Side-chain changes in a minibinder against an Immunity protein 63 domain-containing protein

Target, an Actinomycetes protein or one domain of it: MLWEQFRSHALALLGEHFPPNLIEDNGDSIVFTDKRSLASYLITENARGITIGWYGERDTISTIFTSPSLDLATVGLTLLVREGLDELVDMHYVPDELLGPVPGTDYSIRKDRSRGFHLTHKTDSSLRAKCAYFTYARALAEASTPSLDSLRP

Starting binder, 70 residues: SEELAKRVKEIFEKLKKEYPEFEEYLEIALKSEKFMELIIEAYEKGKGNRVYAISQRVYANPERLKILDQ

The site on the target combines a largely acidic helical patch (Glu83, Leu85, Asp86, Glu87), strand residues (Thr33, Leu38, Ala39, Trp54 to Glu57) and loops (Asn21, Leu22, Lys35 to Ser37, Met91, His92). All structures here are computed models, so every effect on binding is a prediction, not a measurement. Each mutant is made from the running best, initially the starting binder, and compared with it. Every change is in the binder.

1. The first mutant is p.Gln70Leu. The terminal Gln70 rests against target Leu22 and hydrogen-bonds through its backbone to target Lys35. Incorporating the change is predicted to leave affinity about the same, so it is not kept. Leucine preserves both contacts, although binder Arg50 slips off target Arg36. A backbone bond needs no particular side chain, which may explain the tolerance.

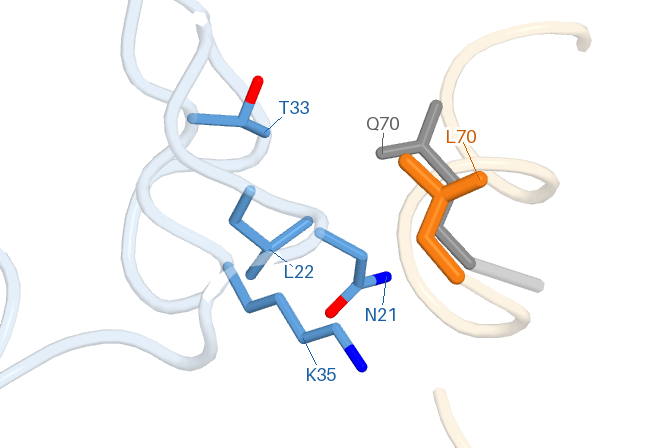
The p.Gln70Leu change near target Leu22 and Lys35, with the old side chain gray, the new one orange and target residues blue. Only one of the repeated predictions is pictured each time, with dashes for its possible hydrogen bonds; a bond that most other predictions lack is treated as absent in the text.

2. In p.Lys47Pro + p.Ala60Val, the original loop residue Lys47 lies against target Glu87 in a salt bridge, while Ala60 in helix 4 only grazes target Glu57. Predicted binding improves, and the pair becomes the running best. Pro47 has no lasting target contact, and Val60 still only grazes Glu57. Binder Arg50 leaves the like-charged target Arg36 but loses its hydrogen bond to the target Glu83 backbone. Reduced repulsion may help, but neither change can be credited alone.

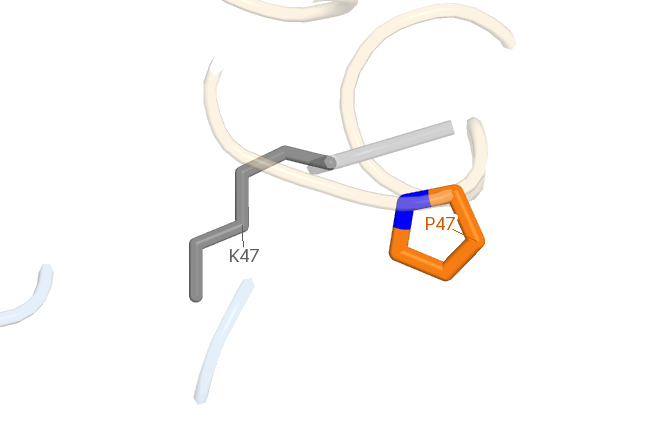
The p.Lys47Pro change, with the old binder laid onto the new pose and no target residue near enough to draw.

3. Next is p.Leu26Lys + p.Ile54Val. Leu26 in helix 2 makes no persistent contact with the target, and Ile54 in helix 4 leans on target Ser37. This binder is predicted to underperform the running best, and the pair is dropped. Lys26 also stays clear of the target, while Val54 meets target Leu38 instead of Ser37. The shorter side chain may fit less well, or lysine may disturb the binder's own packing.

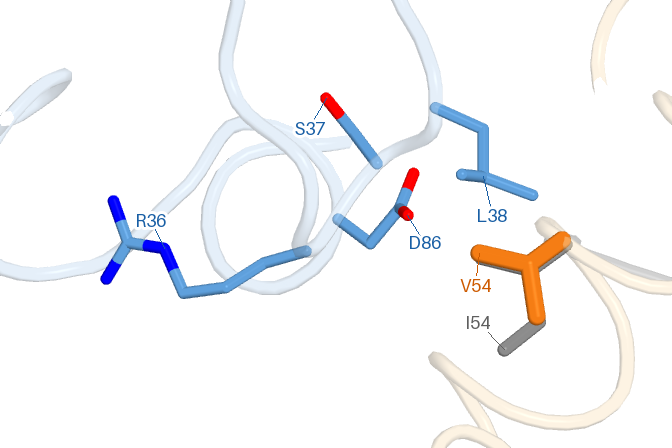
The p.Ile54Val change beside target Arg36, Ser37, Leu38 and Asp86.

4. The change p.Leu38Tyr replaces a helix 3 leucine that nestles against the target's own Leu38. Predicted affinity is severely compromised, so leucine stays. Tyrosine lies along target Arg36 and hydrogen-bonds to its backbone, while binder Ile54 and Arg57 gain contact with target Leu38 and Trp54, respectively. These contacts do not explain the loss, though a bulky, rigid ring may be hard to accommodate here.

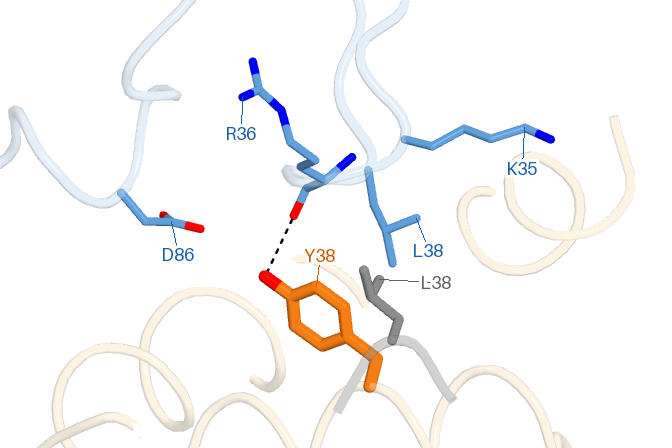
The p.Leu38Tyr change among target Lys35, Arg36, Leu38 and Asp86.

5. The change p.Arg50Tyr falls in helix 4, where Arg50 now rests on target Asp86. Of the two, the running best is by far the better predicted binder, and it is retained. The mutant cannot be placed on the target with confidence, so its contacts are unknown. A flexible, positive side chain plausibly suits the acidic patch better than a neutral ring.

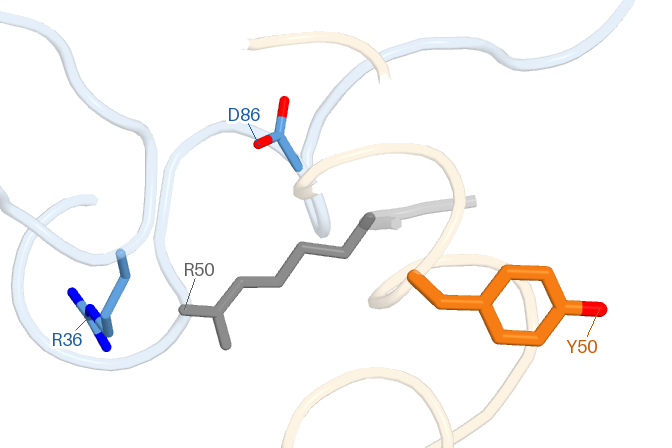
The p.Arg50Tyr mutant laid onto the earlier design's pose, near target Arg36 and Asp86.

6. In p.Arg64Tyr, the original helix 5 arginine hydrogen-bonds to the backbone of target Leu38 and Tyr55. Carrying tyrosine, the binder forms a much weaker predicted interaction, and the change is discarded. No reliable bound arrangement emerges. Arginine's guanidinium group can donate hydrogen bonds in several directions, which a single hydroxyl probably cannot replace.

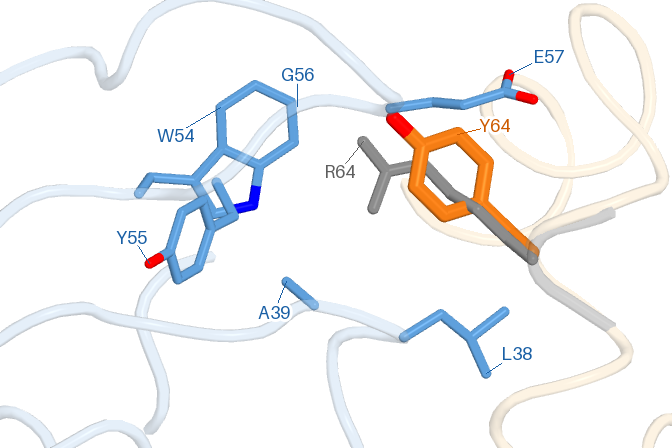
The p.Arg64Tyr change beside target Leu38, Ala39 and Trp54 to Glu57.

7. The change p.Ala53Gly removes a helix 4 methyl group that presses against target Asp86. Incorporating it is predicted to boost affinity, and it joins Pro47 and Val60 in the running best. Glycine scarcely reaches Asp86, while binder Arg57 gains packing against target Ser37. Although glycine usually destabilizes a helix, here it may relieve crowding at the carboxylate and let the helix settle more comfortably.

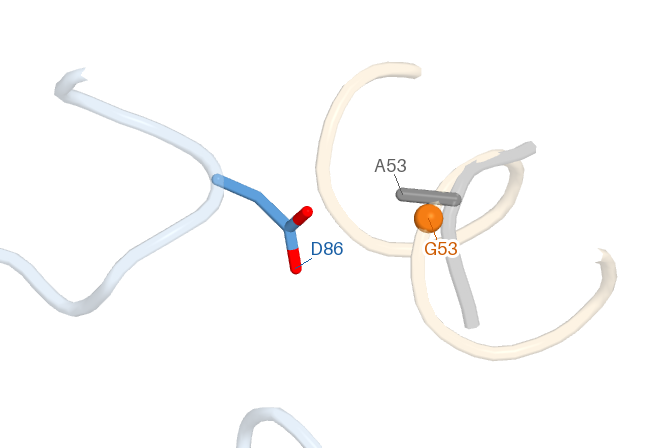
The p.Ala53Gly change opposite target Asp86.

8. With p.Leu38Arg, the binder leucine that touches target Leu38 is replaced again. Predicted binding is essentially unaffected, and leucine is kept. Arginine lies against target Arg36 and hydrogen-bonds to the backbone of target Lys35 and Arg36. Tyrosine also gave up the leucine contact, so that loss alone seems not to decide the outcome. A flexible chain may adapt to this loop where a ring cannot.

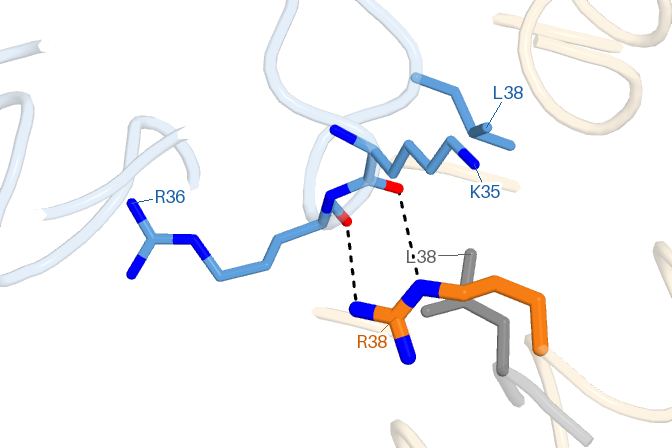
The p.Leu38Arg change near target Lys35, Arg36 and Leu38.

9. The change p.Pro47Lys restores the starting residue in place of a proline with no lasting target contact. This binder is predicted to outperform the running best and succeeds it, carrying Gly53 and Val60 forward. Lys47 only brushes target Glu87, without its former salt bridge. Binder Tyr52 gains contact with target Met91, and binder Arg50 leaves target Asp86. A freer loop or a positive charge near the acidic patch may help. The result also hints that Val60 supplied the gain in mutant 2, although it is never tested alone.

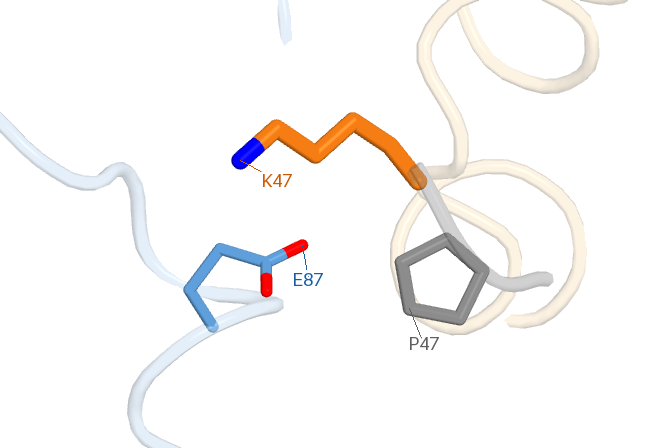
The p.Pro47Lys change near target Glu87.

10. In p.Arg64His, the arginine being replaced still links the backbone of target Leu38 and Tyr55. Predicted affinity is greatly compromised, so arginine stays. Histidine touches Leu38 and bonds to its backbone but misses Tyr55. Binder Asn49 loses target Asp86, while binder Arg50 shifts onto it, away from target Arg36 and the Glu83 backbone. Histidine is probably too short to span both partners.

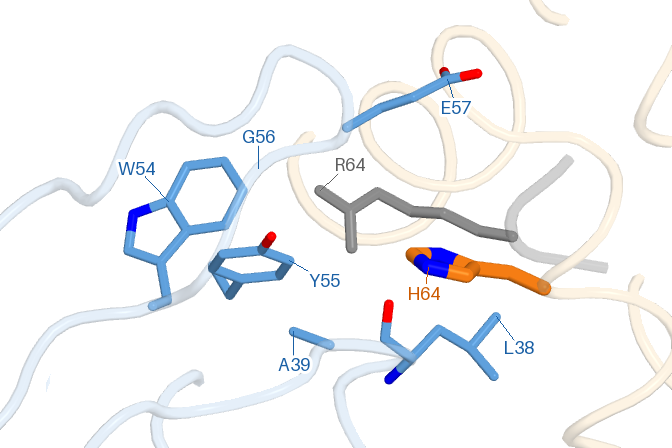
The p.Arg64His change beside target Leu38, Trp54 and Tyr55.

11. The change p.Arg64Ile puts a branched hydrocarbon in place of the same hydrogen bond donor to target Leu38 and Tyr55. Between mutant and running best, the prediction strongly favors the running best, which stands. Isoleucine sits against Leu38 but makes neither bond. Hydrophobic contact seems a poor substitute when the target presents polar backbone groups.

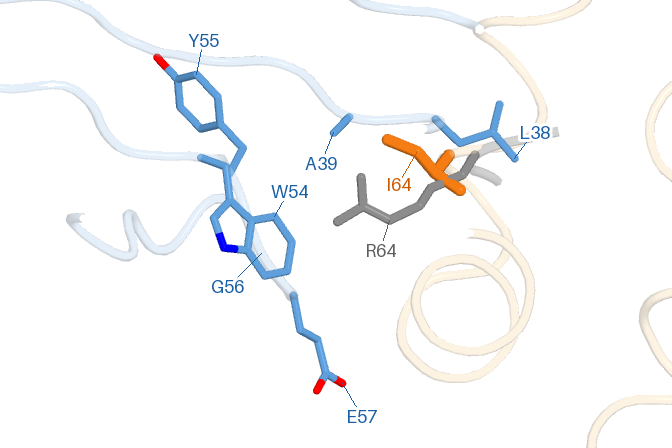
The p.Arg64Ile change beside target Leu38, Ala39 and Tyr55.

12. Two changes come together in p.Tyr19Phe + p.Arg50Ile. The loop residue Tyr19 lies on target Met91, and Arg50 again lies against the like-charged target Arg36 and bonds to the target Glu83 backbone. Carrying both, the binder has a weaker predicted interaction, and neither is kept. Phe19 preserves the Met91 contact, but Ile50 only skims target Arg36, Asp86 and Glu87. Binder Asn49 gains a hydrogen bond to Glu87. Losing arginine's reach and charge is the likelier cause, though the pair is not separated.

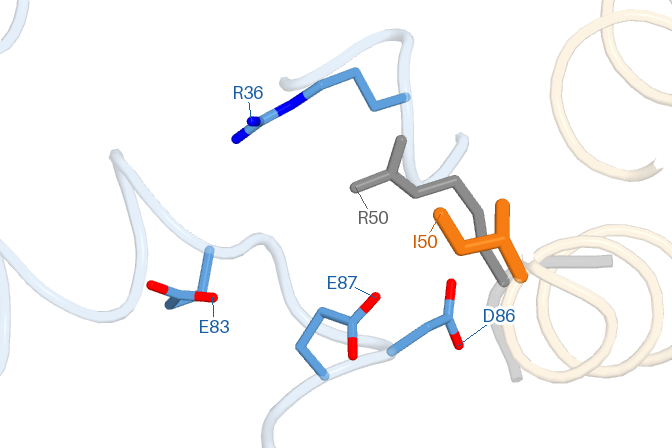
The p.Arg50Ile change among target Arg36, Glu83, Asp86 and Glu87.

13. The change p.Arg57Met alters a helix 4 arginine that forms a salt bridge with target Asp86, bonds to the target Ser37 backbone and fits against target Ser37 and Trp54. Incorporating it is predicted to reduce affinity sharply, so it is dropped. Methionine keeps only the Trp54 contact. Binder Arg50 takes up a salt bridge with Asp86, apparently without compensating. Methionine mimics arginine's hydrocarbon stem, which suggests that the charged, hydrogen-bonding tip matters most.

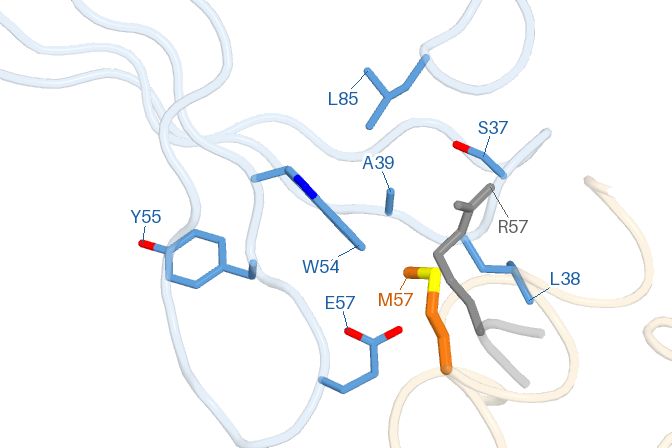
The p.Arg57Met change among target Ser37, Leu38, Trp54 and Leu85.

14. With p.Arg50Phe, a ring replaces the arginine that contacts target Arg36 and the Glu83 backbone. Predicted binding suffers badly, and arginine remains. Phenylalanine lies against target Arg36 and Asp86, while binder Asn49 and Val60 lose target Asp86 and Glu57, respectively. The missing Glu83 bond is unlikely to be the whole reason, since mutant 2 also lacks it. As with tyrosine and isoleucine, an uncharged side chain seems ill suited to these acidic surroundings.

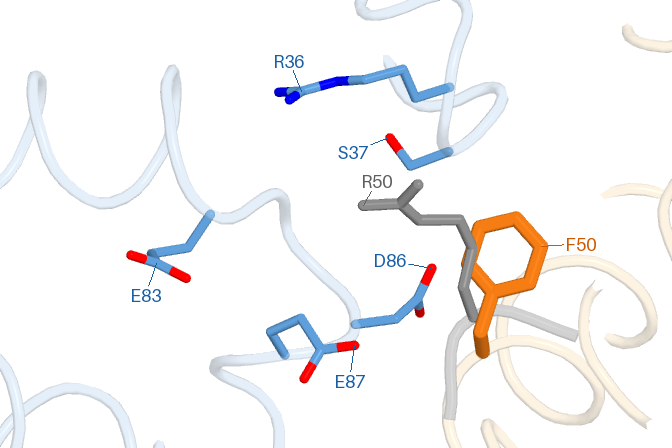
The p.Arg50Phe change near target Arg36, Glu83, Asp86 and Glu87.

15. In p.Ile54Ala + p.Arg57Lys, the original Ile54 covers target Ser37 and Leu38, and Arg57 engages target Ser37, Trp54 and Asp86. This binder is predicted to fall far short of the running best, and both changes are discarded. The model finds no dependable placement. Alanine may leave a gap, and lysine keeps the charge without arginine's hydrogen-bonding geometry, so either could be responsible.

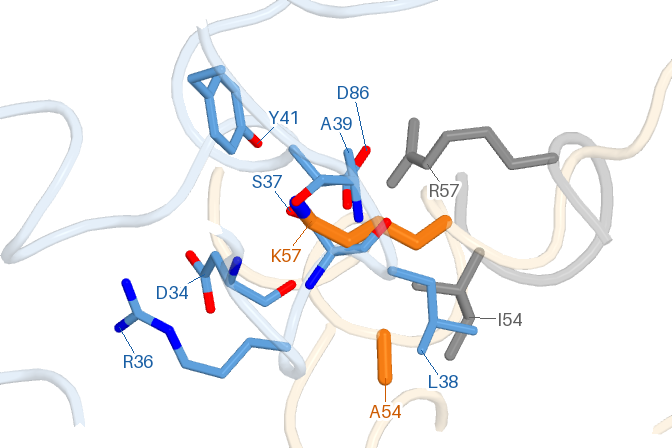
The p.Ile54Ala + p.Arg57Lys mutant laid onto the earlier design's pose, near target Ser37, Leu38 and Asp86.

16. The change p.Tyr19Arg exchanges the ring resting on target Met91 for a charged chain. Predicted affinity is largely unaltered, and tyrosine stays. Arginine makes only glancing contact with Met91. The ring therefore seems dispensable, perhaps because binder Asn49 and Tyr52 also meet Met91 in the running best.

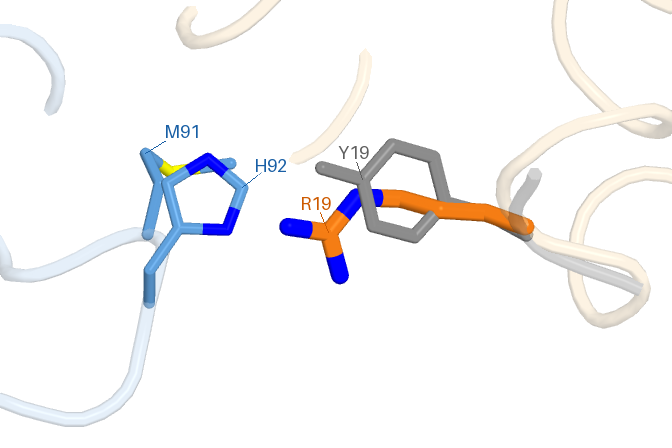
The p.Tyr19Arg change beside target Met91 and His92.

17. The change p.Arg64Tyr returns, now in a binder with Lys47 and Gly53, again replacing the link to the target Leu38 and Tyr55 backbone. Of the two, the running best is the better predicted binder and is retained, though the gap is smaller than in mutant 6. Tyrosine bonds to the backbone of target Tyr55 and Gly56 but not Leu38, and binder Arg57 loses its packing against target Ser37. No replacement tried bridges Leu38 and Tyr55, which probably explains the preference for arginine.

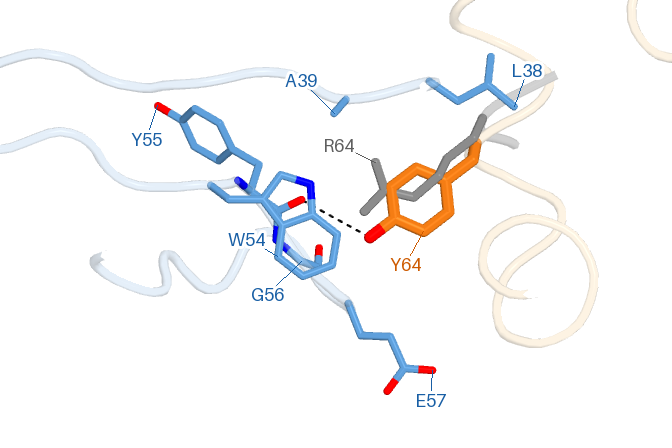
The p.Arg64Tyr change beside target Leu38, Tyr55 and Gly56.

18. In p.Glu18Arg + p.Leu68Ala, the original Glu18 in helix 1 just reaches target His92, and Leu68 in helix 5 sits against target Leu38. Carrying the pair, the binder forms a weaker predicted interaction, so neither change is kept. Arg18 remains at the fringe of His92, and Ala68 hardly reaches target Lys35 and Leu38. Binder Tyr19 and Tyr52 lose target Met91, and binder Ile67 loses target Thr33. Thinner packing around Leu38 is a plausible cause, but the charge reversal may contribute.

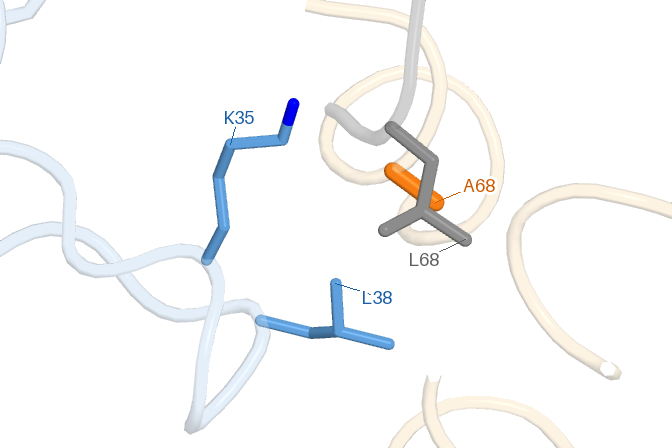
The p.Leu68Ala change near target Lys35 and Leu38.

The overall best is mutant 9, which differs from the start by p.Ala53Gly + p.Ala60Val. It has a confidently modeled interface and is predicted to bind far better than the starting binder.

Final sequence: SEELAKRVKEIFEKLKKEYPEFEEYLEIALKSEKFMELIIEAYEKGKGNRVYGISQRVYVNPERLKILDQ

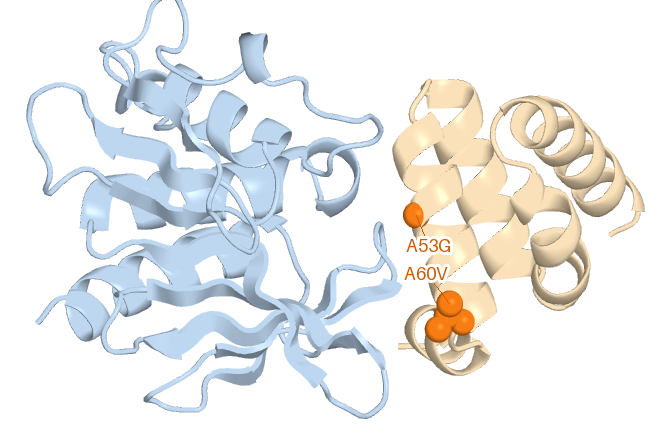
The final complex, with the target pale blue, the binder pale orange and the side chains that differ from the start as orange spheres.

Against this target, the predictions favor arginine at three binder positions. Arg57 joins target Asp86 to the Ser37 backbone beside Trp54, Arg64 spans the backbone of target Leu38 and Tyr55, and Arg50 lies by the acidic helix despite the nearby target Arg36. Around target Leu38, the favored design keeps a hydrophobic cluster of binder Phe35, Leu38, Ile54, Ile67 and Leu68, although binder position 38 also accepts arginine.

The predictions also favor glycine at binder position 53, opposite target Asp86, and lysine over proline at 47. Val60, which rests against target Glu57 in the final model, has less direct support. Binder positions 19 and 70 tolerate arginine and leucine, respectively. The changes to avoid are uncharged replacements for the three arginines, tyrosine at binder position 38 and, less certainly because they come only in pairs, smaller side chains at 54 and 68.